Student: The target is a putative pterin-4-alpha-carbinolamine dehydratase from Cystobacterineae.

Target sequence: MAYDRTLLTPQELQSFLAAHPQWRHEGEMLRRTYEAPSFLAGIEFVRRLAQVAEAHDHHPDIDIRWRKVSLALSTHDAGGITFRDPKLAAEADRLFAEVGSSEGPKGA

Starting minibinder: GEEEEEEEEEEEEELEEELRELLRVLIAEIKDLATLIKELPEVAKKAKEDPSENTEAILKAHIAVIALTYSAIIKIIEDIEETIKELEELRQ

Predicted structure:
């Protein structure tokens, strides 16, 4: 009944982490830090991620330190990790890969 | 009594609202999946024609989002079925 509040089973969570080894389960959250090729690429990554977060009404914690973007994902209303969190994590990974391919350093 | 009847009417209205929200979310997820499937051939073509760590990473991530979107749809359908059962039991 509470679709957005059903926690992942331990098996589902471990399957995600095994397939996405750059993500960590830490402090009841999924966490990853990306290092962008430039500050502007990091900002563009966050801009695209924000659009996805708004479309799904599910928002990550975002910390930006120059070229490092750190994400932390959980479903607060559920008190843990739901299917919404790995989905957003995978979308973030896709968006970051796209930004890297279009923003790669040239000649420097 | 009358308070119990009012609580049952409120519960039915809450279940009906939850069903409407589940249907709205289901439609949104299906649209996301359709877009991802439409985009997949071009993403795969780029990875085949210009194989690199970057194009392969994009392809892998694209497939992962498809798989997770499909899993979400299945869970939403199961929740819809459960909500319908609860409504039927409440109504008799």
């Amino acid at each position: 009944m509470a679709y957005d509040r059903t926690l992942l089973t331990p098996q589902e969570l471990q399957s995600f982490l095994a397939a996405h080894p750059q993500w960590r389960h830490e402090g009841e959250m999924l966490r990853r830090t990306y290092e962008a090729p430039s500050f502007l690429a990091g900002i563009e990554f966050v801009r695209r991620l924000a659009q996805v977060a708004e479309a799904h009404d599910h928002h990550p914690d975002i910390d930006i330190r120059w070229r490092k973007v750190s994400l932390a994902l959980s479903t607060h209303d559920a008190g843990g990790i739901t299917f919404r969190d790995p989905k957003l994590a995978a979308e973030a990974d896709r968006l970051f890969a796209e930004v890297g391919s279009s923003e790669g350093p040239k000649g420097a | 009594g009358e308070e119990e009847e009012e609580e049952e009417e409120e519960e039915e209205e809450e279940l009906e609202e939850e069903l409407r929200e589940l249907l709205r979310v289901l439609i949104a997820e299906i649209k996301d999946l359709a877009t991802l499937i439409k985009e997949l051939p071009e993403v795969a073509k780029k990875a085949k024609e210009d194989p690199s760590e970057n194009t392969e990473a994009i392809l892998k991530a694209h497939i992962a989002v498809i798989a997770l979107t499909y899993s979400a749809i299945i869970k939403i359908i199961e929740d819809i079925e459960e909500t319908i059962k609860e409504l039927e039991e409440l109504r008799q």

Every structure and binding outcome here is computed, not measured.

What happens on changing the binder's leucine 68 to asparagine and isoleucine 76 to leucine?

Tutor: Computed binding goes down sharply. In the starting design's second helix, Leu68 rests against target Pro86 and Lys87, and Ile76 against target Tyr3. The mutant has no reliable placement. Polar asparagine may suit a packing site poorly, but either mutation could be responsible.

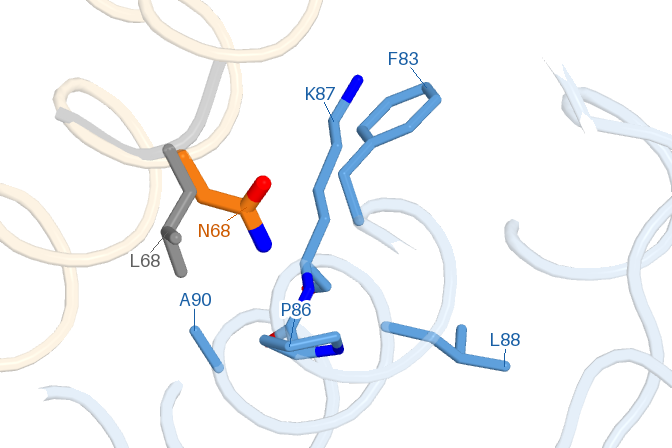
Leucine 68 to asparagine, overlaid on the earlier pose near target Pro86 and Lys87, with the old side chain gray, the new one orange and target residues blue. Only one of the repeated predictions is pictured each time, with dashes for its possible hydrogen bonds; the discussion ignores those that don't recur across predictions.

Student: What about glutamate 39 to lysine with leucine 68 to phenylalanine?

Tutor: It ranks worse than the start, and again the model cannot dock it confidently. Glu39, on the first helix, grazes target Arg94, which lysine might repel. Phenylalanine might also crowd the space Leu68 fills.

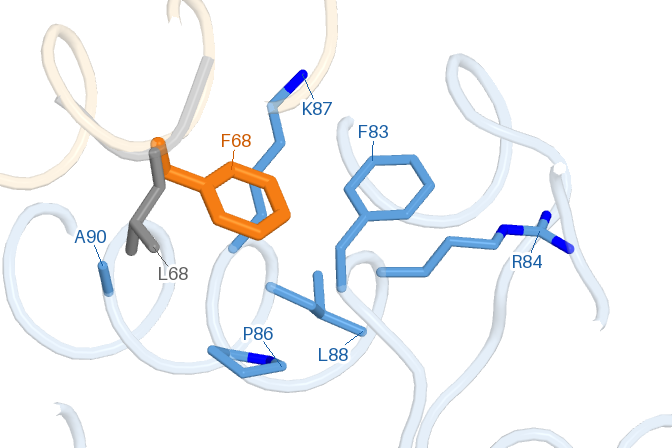
Leucine 68 to phenylalanine, overlaid on the earlier pose near target Pro86, Lys87 and Ala90.

Student: And aspartate 79 to asparagine?

Tutor: Computed binding goes up, making this the working design. Asp79 lies against target Tyr3, whereas Asn79 only brushes target Ala2, Tyr3 and Thr6. Binder Ile76 gains packing on target Phe83. Removing the charge while keeping the size may let this end of the helix settle better.

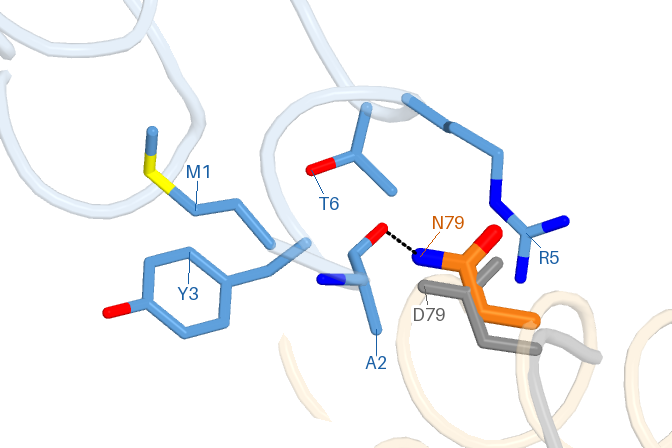
Aspartate 79 to asparagine beside target Ala2, Tyr3 and Thr6.

Student: How does glutamate 29 to alanine fare with isoleucine 58 to leucine?

Tutor: That mutant is far less likely to bind, by the model. Glu29 has a salt bridge with target Lys87, which alanine cannot make. Ile58 sits on target Ala97 and Glu98, where leucine's different branching may fit poorly. No dependable pose emerges, and the two effects cannot be separated.

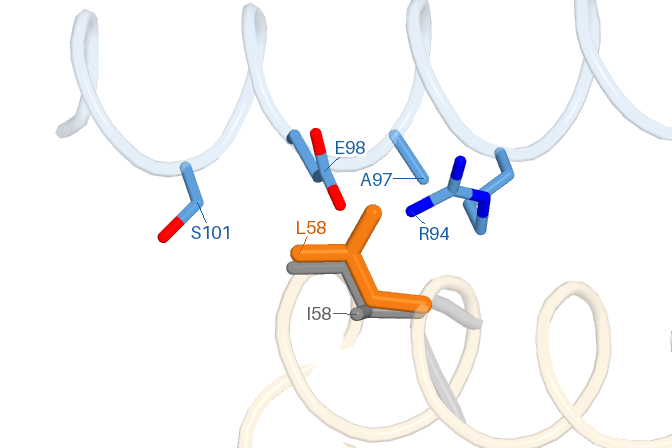
Isoleucine 58 to leucine, overlaid on the earlier pose near target Ala97 and Glu98.

Student: Suppose we change alanine 28 to leucine and threonine 83 to valine?

Tutor: The pair ranks better and joins Asn79 in the working design. Neither old residue touches the target consistently. Now Leu28 reaches target His56, and Val83 leans on target Arg5, as does binder Glu18. Binder Val65 also replaces Leu68 against target Lys87. Added nonpolar contact plausibly helps, though neither mutation can take sole credit.

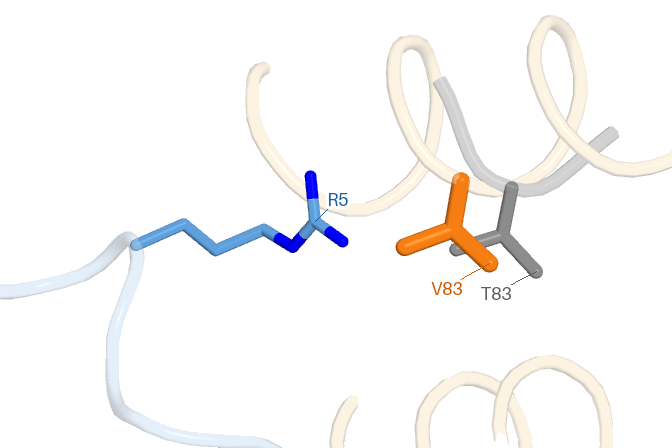
Threonine 83 to valine beside target Arg5.

Student: What comes of aspartate 32 to asparagine with asparagine 79 to phenylalanine?

Tutor: Computed binding goes down a long way. Asn32 keeps the hydrogen bond to target His56 and avoids a like-charge encounter with target Glu91, but loses the salt bridge to target Lys87. Phe79 trades target Arg5 for Met1, Ala2, Tyr3 and Thr6, and binder Glu18 loses its salt bridge to Arg5. The ring's broader contact seems not to repay those losses.

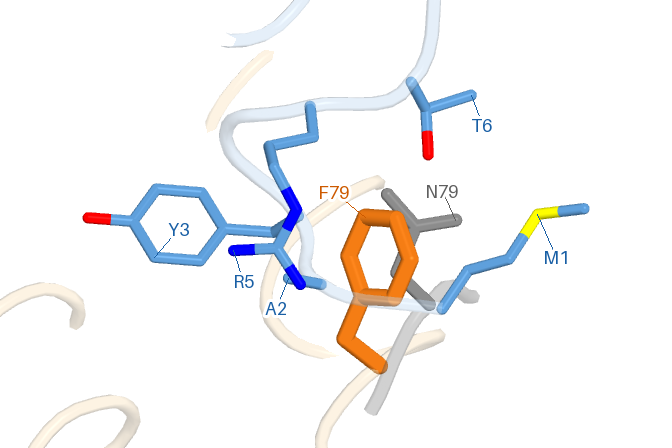
Asparagine 79 to phenylalanine among target Met1, Ala2, Tyr3, Arg5 and Thr6.

Student: And threonine 69 to valine?

Tutor: It ranks worse. Both side chains lie against target Lys87, which gains packing from binder Glu29 and loses it from Val65. Threonine's hydroxyl may suit this charged neighborhood better, but the contacts give no clear explanation.

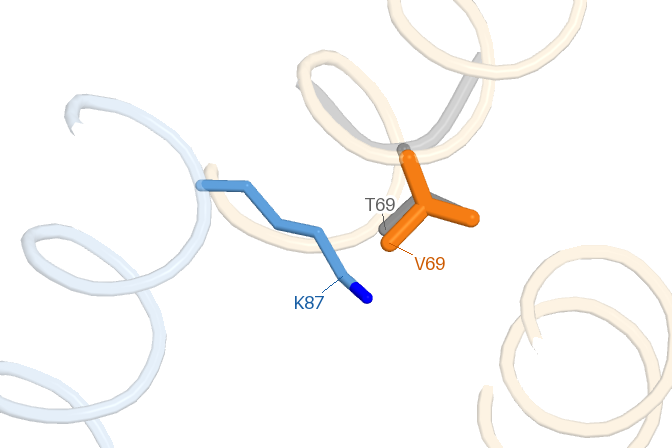
Threonine 69 to valine beside target Lys87.

Student: What does histidine 62 to arginine do?

Tutor: By the model, it makes the design less likely to bind. His62 packs against target Arg94. Arginine loses that packing and brings a positive charge close to another, so repulsion is a likely cause.

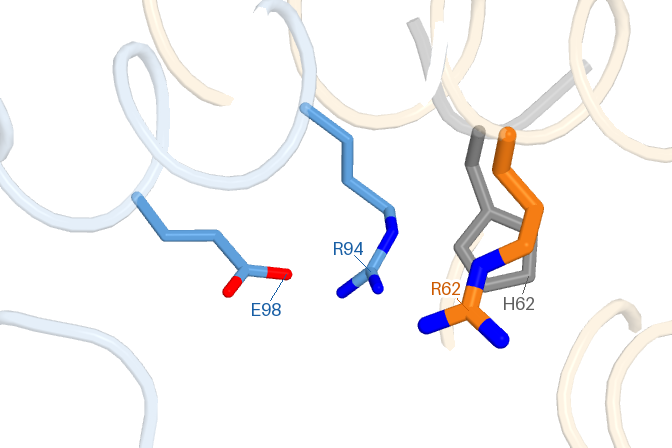
Histidine 62 to arginine near target Arg94 and Glu98.

Student: What about glutamate 39 to lysine on its own?

Tutor: Computed binding goes down steeply. The light touch on target Arg94 disappears, the binder shifts, and its Glu18 loses both packing and a salt bridge with target Arg5. So faint a contact hardly explains this, though the acid may help orient the binder electrostatically.

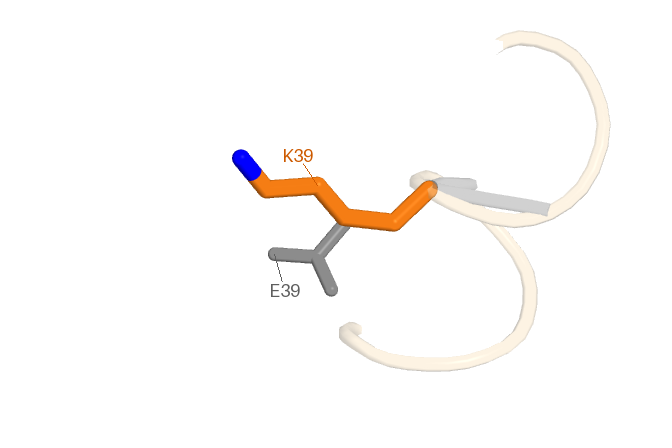
Glutamate 39 to lysine, with the old binder overlaid on the new pose and no target residue near enough to draw.

Student: How about glutamate 21 to lysine with valine 65 to alanine?

Tutor: The ranking is about the same, so the working design stays. Lys21 gives up a hydrogen bond and packing with target Tyr3. Val65 covers target Lys87, Ala90, Glu91 and Arg94, while alanine merely skims the last three. Other binder residues may compensate: Leu36 meets target Arg94, and Leu68 meets target His20 and Ala90.

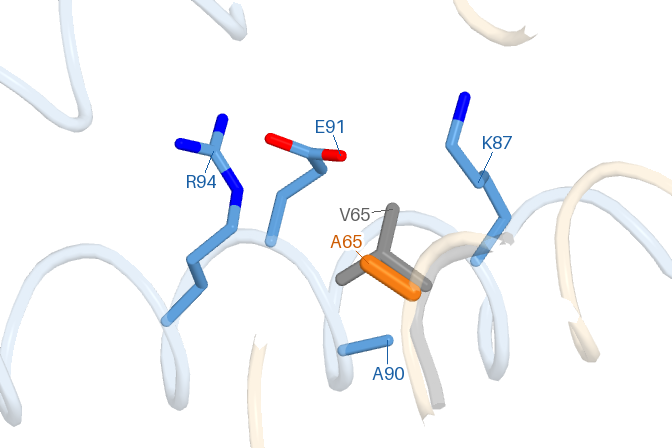
Valine 65 to alanine facing target Lys87, Ala90, Glu91 and Arg94.

Student: And glutamate 8 to lysine with glutamate 21 to lysine?

Tutor: Computed binding is essentially unchanged, and neither is kept. Position 8 makes no lasting contact either way. Lys21 again lets go of target Tyr3, suggesting that this contact contributes little.

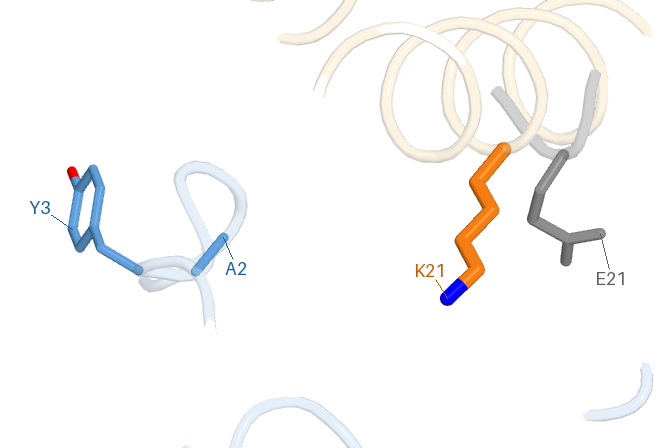
Glutamate 21 to lysine near target Ala2 and Tyr3.

Student: What follows from alanine 57 to leucine and glutamate 86 to arginine?

Tutor: This mutant ranks worse. Leu57 turns a glancing contact with target Ala97 into real packing. However, reversing the charge at 86 removes a salt bridge to target Arg5, and binder Glu18 stops packing there too. Weakening that hold probably outweighs the gain, though the mutations come together.

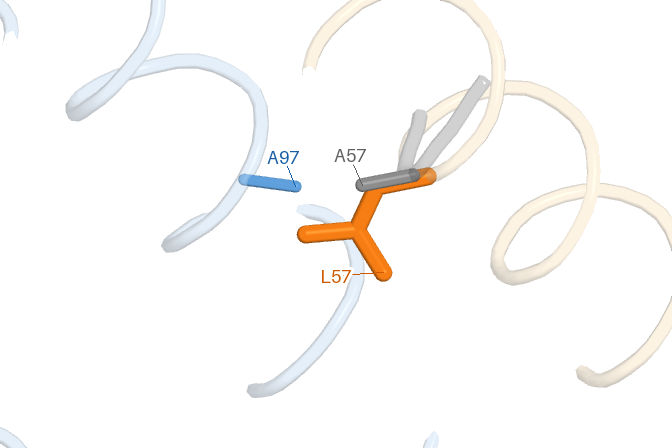
Alanine 57 to leucine beside target Ala97.

Student: What about leucine 68 to tryptophan?

Tutor: Computed binding goes down. Leu68 touches target Phe16 and Pro86. Tryptophan keeps both, adds target His20 and Lys87, and hydrogen-bonds to His20. Despite those contacts, the large ring may prevent the helix from seating well.

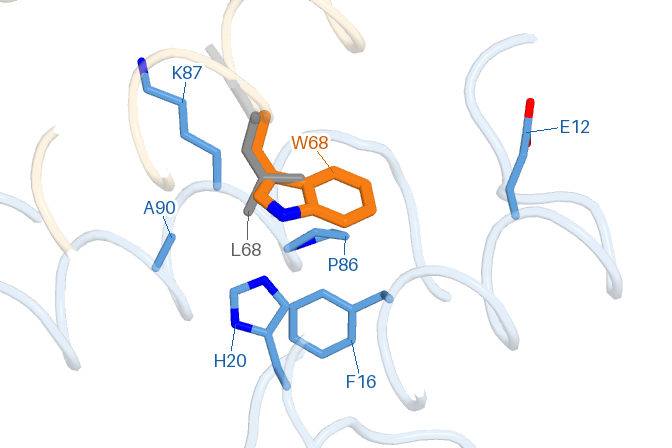
Leucine 68 to tryptophan among target Phe16, His20, Pro86 and Lys87.

Student: And asparagine 54 to lysine with leucine 68 to valine?

Tutor: It is far more likely to bind, by the model, and becomes the working design. Lys54 keeps the contact with target Ser101 and extends to Glu103. Val68, though smaller than leucine, adds target Lys87 and Ala90 to Phe16 and Pro86, while binder Val65 leaves Lys87. Binder Glu21 gains a salt bridge with target Arg84, and binder Lys75 packs on target Thr6 and hydrogen-bonds to the backbone of Leu7. A compact residue at 68 may allow a snugger fit, but the gain belongs to the pair.

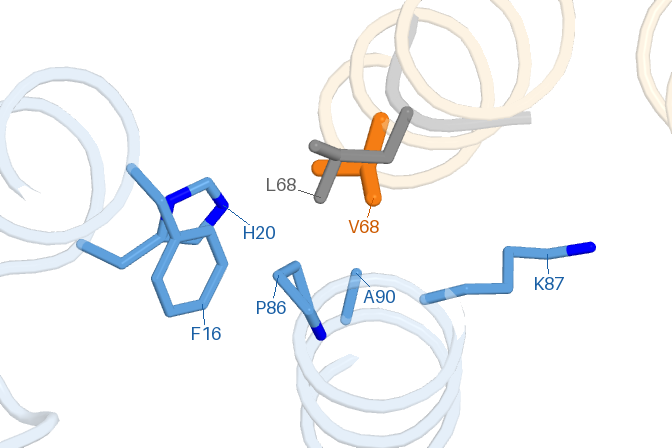
Leucine 68 to valine among target Phe16, Pro86, Lys87 and Ala90.

Student: How do alanine 61 to valine and valine 83 to alanine turn out?

Tutor: They rank far worse, leaving no trustworthy pose. Ala61 sits against target Arg94, perhaps without room for a branched side chain. Shortening Val83 would be expected to sacrifice packing on target Arg5. Either could matter.

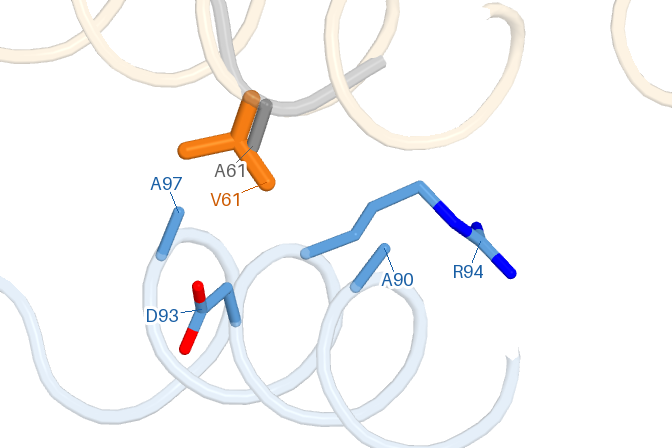
Alanine 61 to valine, overlaid on the earlier pose near target Ala90, Asp93, Arg94 and Ala97.

Student: What about lysine 54 to tyrosine?

Tutor: Computed binding holds about level, and lysine stays. Tyrosine keeps target Ser101 and exchanges Glu103 for Gly100. A positive charge therefore seems unnecessary here, which hints that Val68 matters in the earlier pair without proving it.

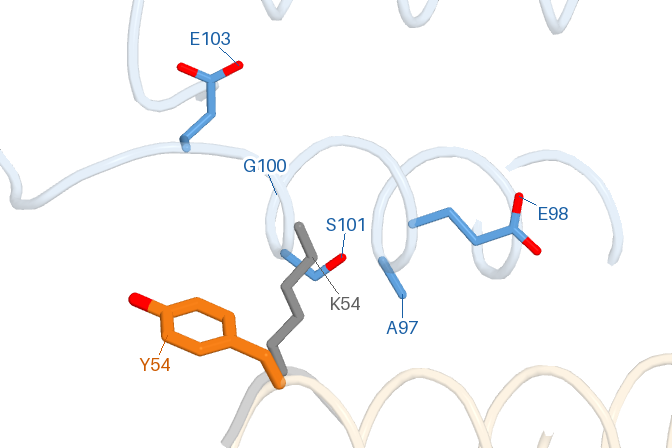
Lysine 54 to tyrosine near target Gly100, Ser101 and Glu103.

Student: And valine 68 to alanine with asparagine 79 to aspartate?

Tutor: Computed binding goes down heavily, and the placement becomes uncertain. Alanine may be too small for Val68's site among target Phe16, Pro86, Lys87 and Ala90. Asn79 here packs on target Arg5 and hydrogen-bonds to its backbone. Aspartate lacks the amide's hydrogen-bond donor and undoes an earlier improvement, so both mutations are suspect.

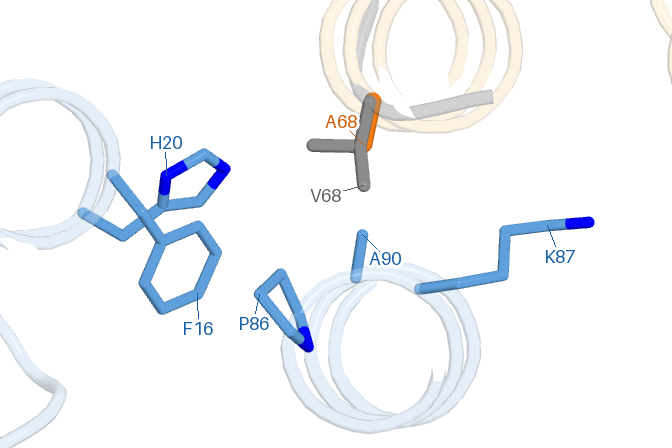
Valine 68 to alanine, overlaid on the earlier pose near target Phe16, Pro86, Lys87 and Ala90.

Student: Which design comes out best overall?

Tutor: The working design with Leu28, Lys54, Val68, Asn79 and Val83. It ranks far better than the start, and its predicted interface is confident.

Its sequence: GEEEEEEEEEEEEELEEELRELLRVLILEIKDLATLIKELPEVAKKAKEDPSEKTEAILKAHIAVIAVTYSAIIKIIENIEEVIKELEELRQ

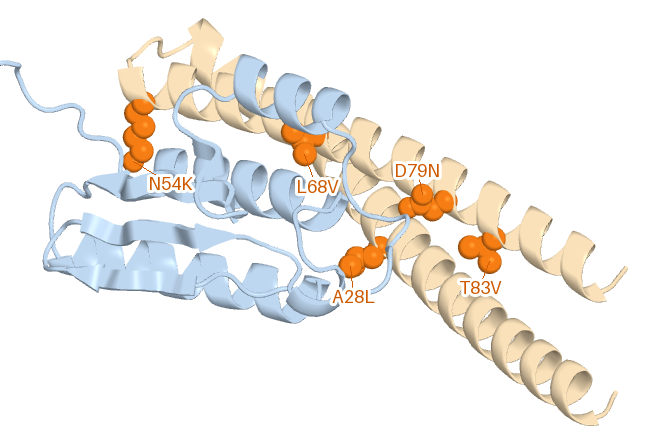
The final complex, with the target pale blue, the binder pale orange and side chains that differ from the start as orange spheres.

Student: So what does this target want from a binder?

Tutor: The predictions favor compact, nonpolar side chains along the second helix: Ile58 on target Ala97 and Glu98, Ala61 on target Arg94, and Val68 among target Phe16, Pro86, Lys87 and Ala90. Binder Val25, Ala72 and Ile76 cover target Phe83, while Leu28 rests on target His56.

Around that packing, they favor acids facing the target's positive charges: binder Glu29 and Asp32 at Lys87, and Glu18, Glu82 and Glu86 at Arg5. Neutral Asn79 and nonpolar Val83 complete the Arg5 site, and binder Lys75 pairs with target Glu12. Position 54 accepts lysine or tyrosine, and position 65 appears forgiving.

Single mutations argue against arginine at 62, lysine at 39, tryptophan at 68, valine at 69 and aspartate at 79. Paired mutations add less certain warnings against enlarging Ala61, shrinking Val68 or Val83, and removing the acids at 29, 32 or 86. Overall, the predictions favor a close fit and matched charges over simply adding bulk.